# Redesigning a Nanobody Against a Lipocalin-like Protein, One Change at a Time

The target is a lipocalin-like domain-containing protein from Bacteroidota.

Target sequence: MEVYQNLLEGIQGKWNCTKAINQYSDQSLNIEFSLLISENLISRSGQGDQYWPSISNFELVGSIKDGYFYREDGCFLQVKSLTENQMVIELSHKSSEGQLIINNFTFTRDRE

Starting nanobody, numbered sequentially along the chain: EVQLVESGGGLVQAGGSLRLSCVASGINIENSVMAWYRQPPGNERDWVATIYDVIAPYADSVKGRFTVSRDNAKNTLYLQMNSLEPEDTATYYCWDKDNKIWGQGTLVTVSS

Computed backbone of the complex, before any changes:
Amino acid sequence: MEVYQNLLEGIQGKWNCTKAINQYSDQSLNIEFSLLISENLISRSGQGDQYWPSISNFELVGSIKDGYFYREDGCFLQVKSLTENQMVIELSHKSSEGQLIINNFTFTRDRE
Amino acid sequence: EVQLVESGGGLVQAGGSLRLSCVASGINIENSVMAWYRQPPGNERDWVATIYDVIAPYADSVKGRFTVSRDNAKNTLYLQMNSLEPEDTATYYCWDKDNKIWGQGTLVTVSS
């Protein structure tokens, strides 16, 4: 219960992406964007619409301790790490060719 | 009418394997978010695994031992369970997120 509340509370707020890489190739996606997470909504400002919709809902999948969330457009998110000022999200989605694509996004909290 | 029917449960020794099946009717599982849950005796249902297309997150307690898959031609969801432990003893349920429908469950008993 407290773990669930701490994770959901911890991801709230504005986050600037500082690193975005493909898990297999380690290639940078070279995109600049921010996320605003508010309750069950994620909003994107900036580039990267093919990975992050301008706005989307998400919901917990299974146990909060595993850190998985389903995003309403059919992607899965895992919060890989979370500190006061840094968050790493693993995003799993399907390419237009039907292949599993996994990208890792590193964020720094925007204190404004 | 949407129905989910699980089968494949039984008694198995620790270290053994079982494959559970969930036959769906009234929906096309190819485009659905499907999941396995389990309810240990005297406890609440716990999430085991989810599958959507090629994306399949797992609970940490089963990761590496369990594999969820599906056969679209048979409209059937599978759970392959390897390296079973007594703590895996539970009634296993399949679940269809979009219709919020559960199957009746199939009992897995793992003896030491």

Every structure and every verdict on binding below is computed, the verdicts coming from predicted interfaces; nothing here was measured.

## I55A

What does I55A do to the binder's predicted affinity for the target, with the starting nanobody as the template?

Result: The replacement is predicted to lower it. I55 sits in CDR2, where its branched aliphatic side chain rests against the target's F76, S92 and H93. Alanine keeps only a stub of that side chain, and the model no longer settles on a reliable placement for the loop residue, so its new contacts can't be read. The likely reason is lost hydrophobic surface. The template stays as it was.

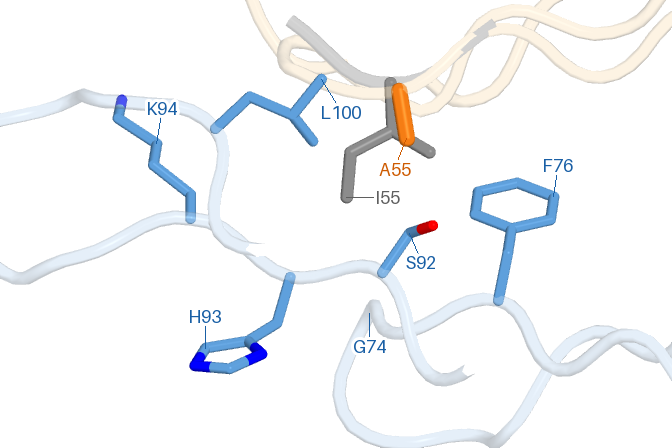
Close-up of I55A laid onto the earlier design's pose, with the old side chain in gray, the new one in orange and target residues G74, F76, S92, H93, K94 and L100 in blue. Throughout, dashed lines are the polar contacts of just the one model drawn; only those that persist from model to model count as bonds in the text.

## V33M and I55L

If V33M and I55L went into the binder together, would the complex with the target be more or less stable?

Result: More stable, by prediction. V33, in CDR1, touches the target's Y70; M33 keeps that contact and also reaches F76. In CDR2, L55 holds the same three neighbors as I55: F76, S92 and H93. Methionine's longer, flexible side chain may account for the extra reach, but the pair was tried together, so neither replacement can claim the gain. Both carry forward into the new template.

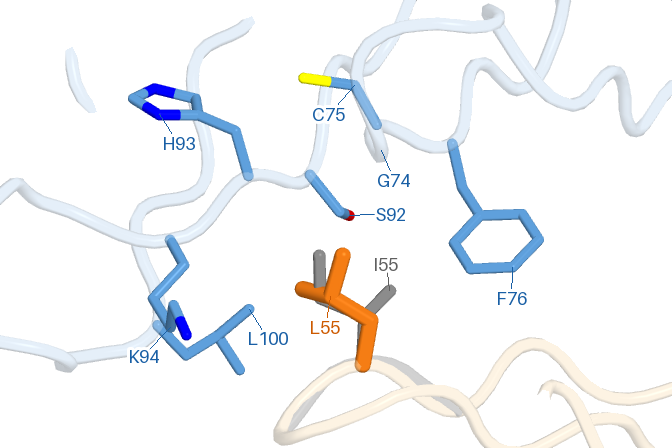
Close-up of I55L, with target residues G74, C75, F76, S92, H93, K94 and L100.

## Y52K

Does Y52K strengthen the predicted binding of the binder to the target?

Result: Yes, the computed binding gets stronger. Y52 is a CDR2 residue lying against the target's Y70 and F76, and K52 stays against both. Lysine gives up an aromatic ring, but its long aliphatic stretch can still cover the target's rings, and its positive charge can be compatible with them. That explains why the swap is tolerated better than why it helps. Nearby, the binder's T50 now also touches V61 of the target. K52 joins the template.

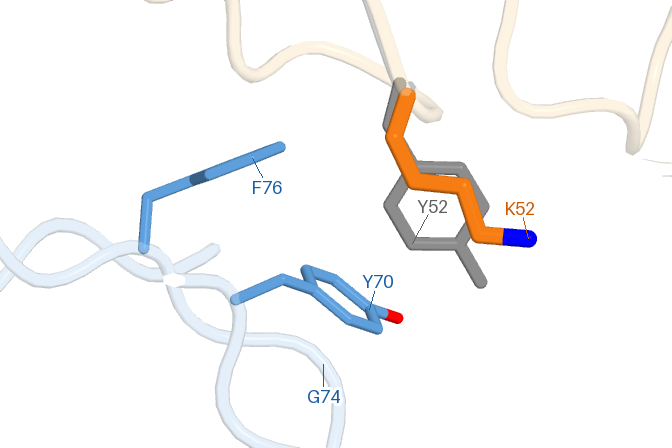
Close-up of Y52K, with target residues Y70, G74 and F76.

## T50Q and Y58F

What is the net effect on predicted binding when the template is altered to give the T50Q, Y58F variant?

Result: A net loss in binding, according to the model. Both positions are in CDR2. T50 touches the target's V61, and Q50 adds F76. Y58 has only a marginal contact with Y68; F58 forms a hydrogen bond to Y68 through its own backbone. The binder's D60 also gains a hydrogen bond to Q78. On contacts alone this looks like an improvement, so they don't explain the loss. Neither replacement is kept.

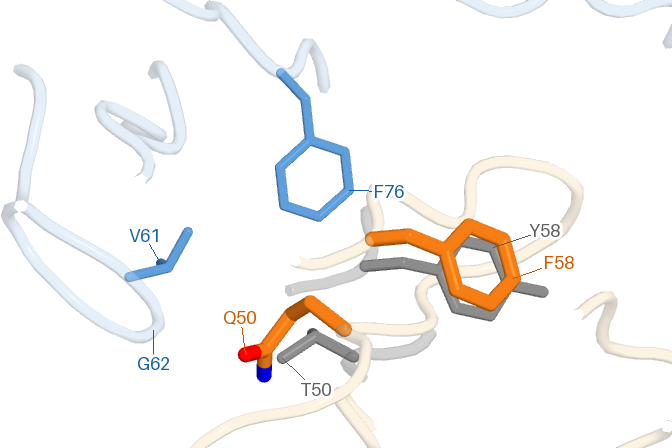
Close-up of T50Q and Y58F, with target residues V61, G62 and F76.

## D53W

What would you expect if D53W were applied to the binder and then tested against the target?

Result: Expect weaker binding, likely. D53, in CDR2, forms a salt bridge with the target's K94. W53 still lies against K94, and the binder's V54 picks up L100, but the salt bridge is gone. Tryptophan is large and carries no charge, so it can't replace that attraction to lysine, which probably accounts for the decline. D53 stays in the template.

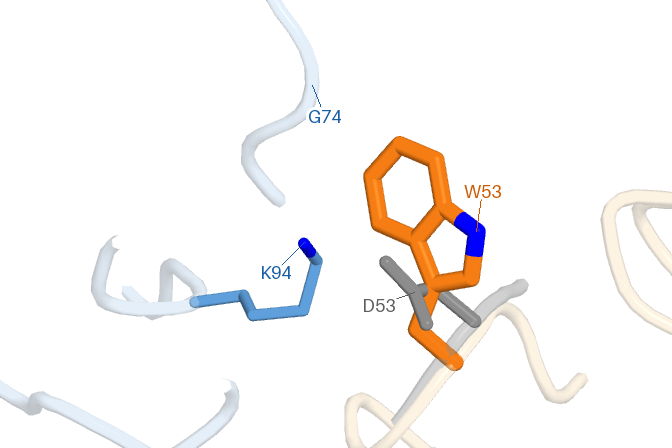
Close-up of D53W, with target residues G74 and K94.

## V54F and Y58D

Do V54F and Y58D disrupt the binder's predicted association with the target?

Result: Yes, association is predicted to be disrupted. In CDR2, F54 keeps V54's contact with the target's K94, and D58 has the same slight contact with Y68 that Y58 had. The visible damage is next door: the binder's D53 loses its salt bridge with K94. The bulk of phenylalanine may crowd that pairing, though the two replacements can't be separated. The template is unchanged.

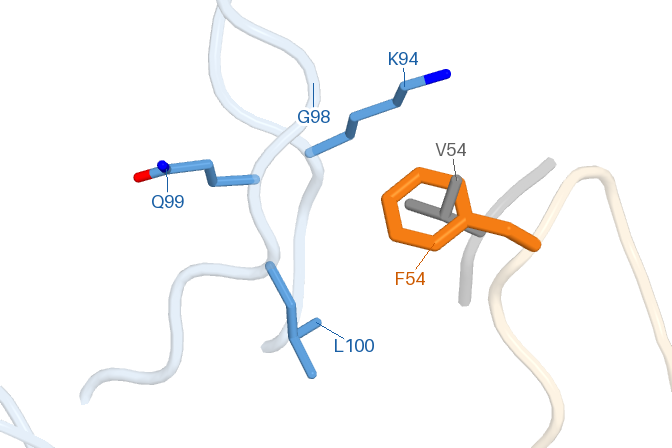
Close-up of V54F, with target residues K94, G98, Q99 and L100.

## L55R and P57S

What do L55R and P57S do to the binder's predicted affinity for the target?

Result: They lower it by a large margin in the model. In CDR2, L55 covers the target's F76, S92 and H93, while P57 rests on Y68 and F76. With both replaced, neither residue gets a dependable modelled position. Arginine puts a charge where an aliphatic side chain was, and serine is small and polar, so the pair probably gives up hydrophobic cover. Their separate shares are unknown, and both are dropped.

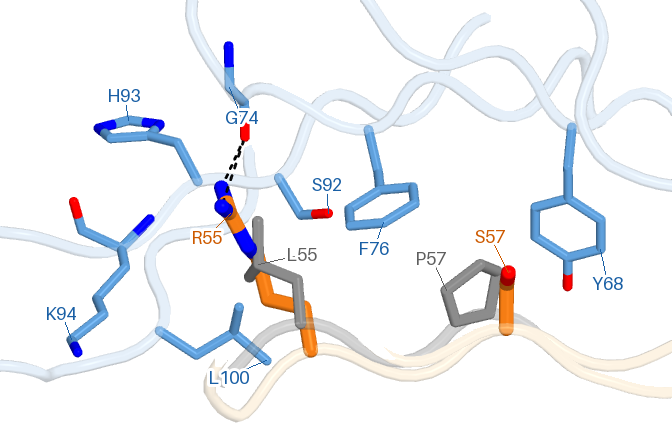
Close-up of L55R and P57S, with target residues Y68, G74, F76, S92, H93, K94 and L100.

## T50V and L55T

If T50V and L55T went into the binder, would the complex with the target be more or less stable?

Result: Much less stable, by prediction. T50 touches the target's V61, and L55 covers F76, S92 and H93. The model can't place either new side chain with any certainty. Threonine is shorter and more polar than leucine, which may be costly beside F76, but the contribution of V50 is not isolated. The template keeps T50 and L55.

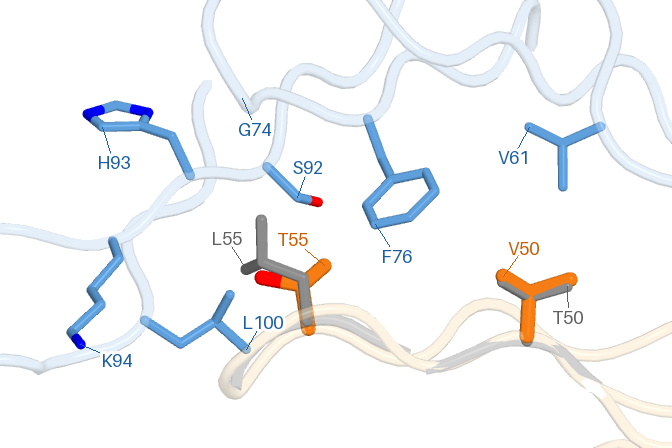
Close-up of L55T and T50V, with target residues V61, G74, F76, S92, H93, K94 and L100.

## D53E and P57R

Do D53E and P57R together strengthen the predicted binding of the binder to the target?

Result: No, the computed binding gets far weaker. D53 pairs with the target's K94, and P57 lies on Y68 and F76. Glutamate keeps the negative charge but is longer; arginine brings a long, charged side chain to a spot that held a compact, nonpolar one. Either change could unsettle the loop, and the modelled positions are too uncertain to say which does. Neither is retained.

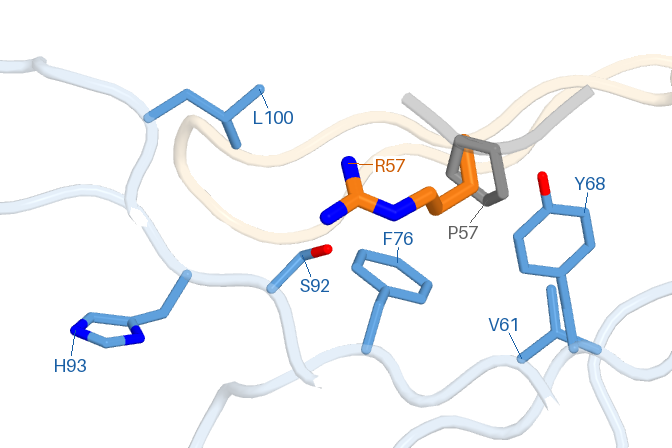
Close-up of P57R, with target residues V61, Y68, F76, S92, H93 and L100.

## L55T and P57E

What is the net effect on predicted binding when the template is altered to give the L55T, P57E variant?

Result: A large net loss in the model. The same two CDR2 positions are involved: L55 over F76, S92 and H93 of the target, and P57 against Y68 and F76. Both replacements are more polar, and glutamate is charged, so together they probably suit this largely aromatic surface poorly. Again, no trustworthy contacts can be read for the new residues. The template stands.

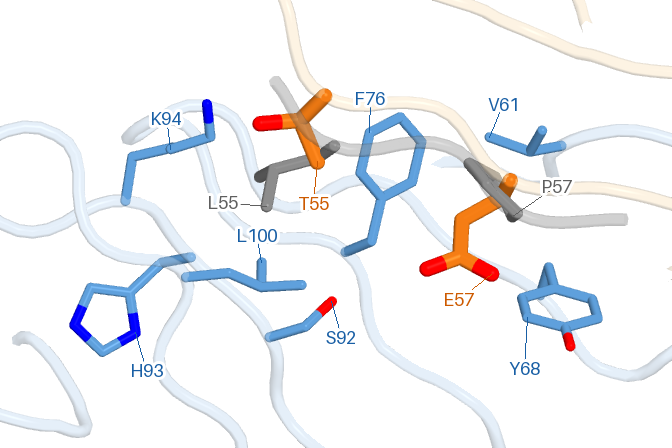
Close-up of L55T and P57E, with target residues V61, Y68, F76, S92, H93, K94 and L100.

## P57K and A59V

What would you expect if P57K and A59V were applied to the binder and then tested against the target?

Result: Expect weaker binding, probably. K57 still touches the target's Y68 and F76 and gains a hydrogen bond to S92. A59, at the end of CDR2, only grazes D66, and V59 does no more. Elsewhere, the binder's L55 loses its contact with S92, and D60 loses its backbone hydrogen bond to D66. The new bond may not repay those losses. Both replacements are set aside.

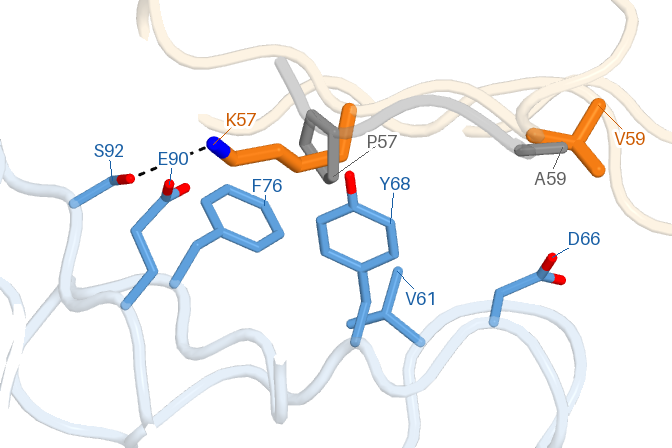
Close-up of P57K and A59V, with target residues V61, D66, Y68, F76, E90 and S92.

## L55I and N99S

Do L55I and N99S disrupt the binder's predicted association with the target?

Result: No, association is predicted to be promoted. L55I brings back the residue the starting nanobody had. I55 keeps F76, S92 and H93 of the target and adds L100, a sensible match between aliphatic side chains. N99, in CDR3, has no lasting contact with the target, and neither does S99. The contacts point toward I55, but the pair leaves the credit open. Both enter the template.

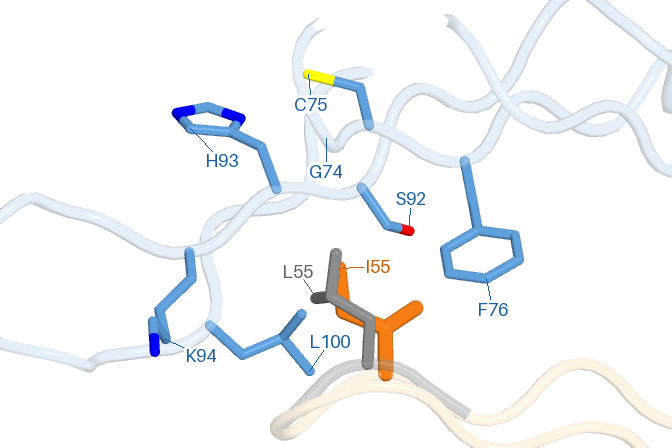
Close-up of L55I, with target residues G74, C75, F76, S92, H93, K94 and L100.

## V54I and P57V

What do V54I and P57V do to the binder's predicted affinity for the target?

Result: They raise it, according to the model. V54 touches the target's K94 and L100; I54, one carbon larger, also meets Q99. V57 keeps P57's contacts with Y68 and F76. The binder's M33 lets go of F76, evidently at no net cost. Slightly more aliphatic surface at position 54 may help, though the two replacements were not tested apart. Both are carried forward.

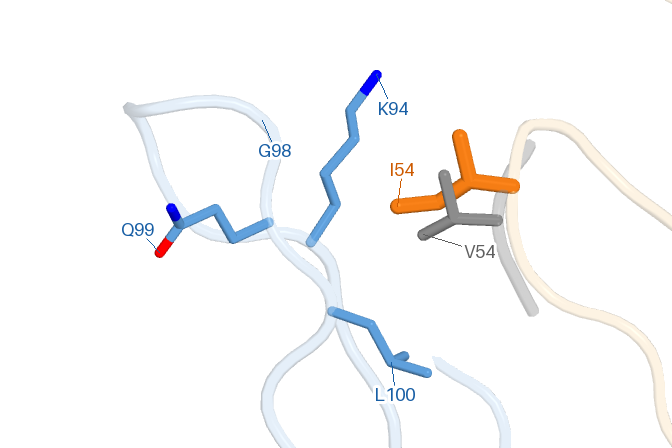
Close-up of V54I, with target residues K94, G98, Q99 and L100.

## K97R

If K97R went into the binder, would the complex with the target be more or less stable?

Result: About equally stable, by prediction. K97 is a CDR3 residue that forms a salt bridge with the target's E59, and R97 forms one too. Both side chains are long and positively charged, which likely explains the even outcome. The template keeps K97.

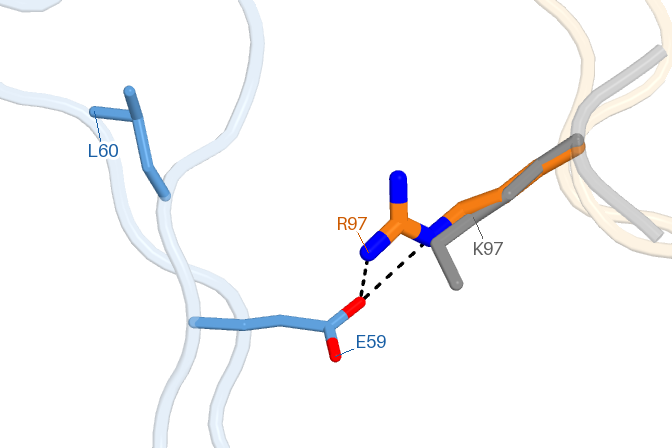
Close-up of K97R, with target residues E59 and L60.

## I55F

Does I55F strengthen the predicted binding of the binder to the target?

Result: No, the computed binding stays about the same. I55 touches the target's F76, S92, H93 and L100; F55 holds all four and adds K94. Both side chains are sizable and hydrophobic, so the position probably accepts either. The extra contact brings no predicted benefit, and I55 remains.

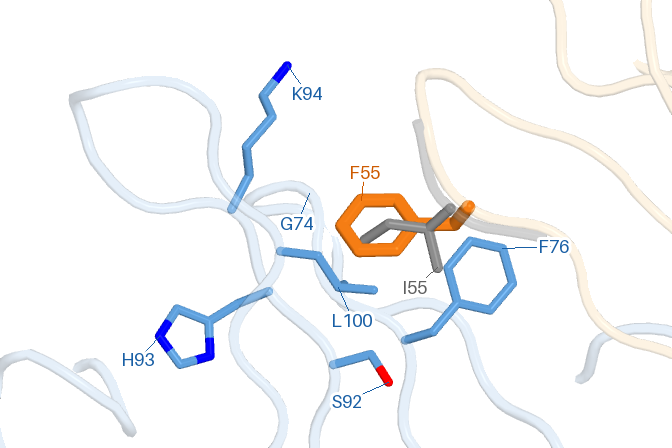
Close-up of I55F, with target residues G74, F76, S92, H93, K94 and L100.

## T50Y and I55T

What is the net effect on predicted binding when the template is altered to give the T50Y, I55T variant?

Result: A large net loss in the model. Y50 keeps V61 of the target and adds F76, while T55 holds F76, H93 and L100 but loses S92. Other binder residues gain contacts: M33 with F76, D46 and W47 with S63. D60, however, loses its backbone hydrogen bond to D66. Threonine's smaller hydrophobic surface may contribute, but the contact changes don't account for so large a drop. The template is unchanged.

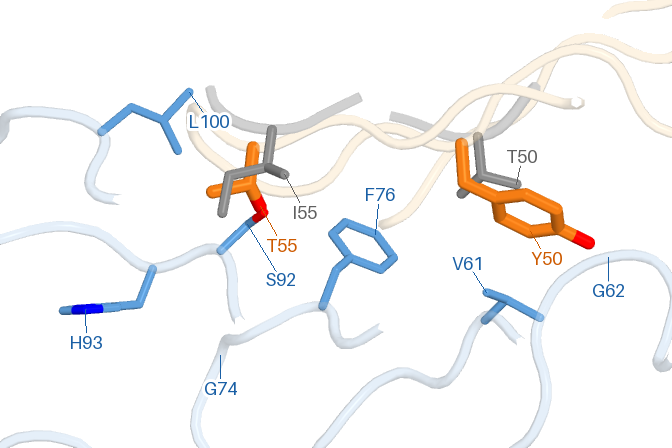
Close-up of I55T and T50Y, with target residues V61, G62, G74, F76, S92, H93 and L100.

## The best design

The strongest prediction belongs to the design carrying V33M, Y52K, V54I, P57V and N99S, with I55 as at the start. Its predicted binding is far stronger than the starting nanobody's.

Best nanobody sequence: EVQLVESGGGLVQAGGSLRLSCVASGINIENSMMAWYRQPPGNERDWVATIKDIIAVYADSVKGRFTVSRDNAKNTLYLQMNSLEPEDTATYYCWDKDSKIWGQGTLVTVSS

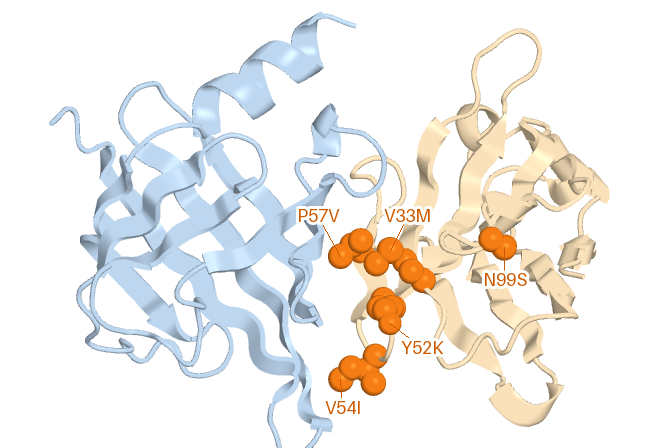
The whole complex, with the target in pale blue, the binder in pale orange and the side chains that differ from the start as orange spheres.

## What this target wants from a binder

The predictions favor a CDR2 loop that covers the target's F76, Y68 and L100 with nonpolar side chains. Position 55 is the clearest case. Isoleucine and phenylalanine score alike, and leucine also appears in an improved design, but alanine alone weakens binding. Threonine and arginine occur only in designs that fall far behind, always with a partner change. Position 57 seems to want something compact and nonpolar, proline or valine; serine, lysine, arginine and glutamate all appear in losing pairs. At 54, valine and isoleucine both work, while phenylalanine came with a loss.

Charge matters at the edges. D53 should stay to pair with the target's K94: tryptophan is worse there, and glutamate does not rescue the pair it was tried in. Position 97 needs a positive side chain, lysine or arginine, to meet E59. Lysine at 52 is favored over tyrosine beside Y70 and F76, even though the contacts don't show why.

Some lessons stay tentative. Methionine at 33 and serine at 99 arrived in winning pairs, so their own worth is unproven. Threonine at 50 is the safe choice, since glutamine, valine and tyrosine all lost, but each had a partner. The last caution is about counting contacts: several designs here gained them and were still predicted to bind less well.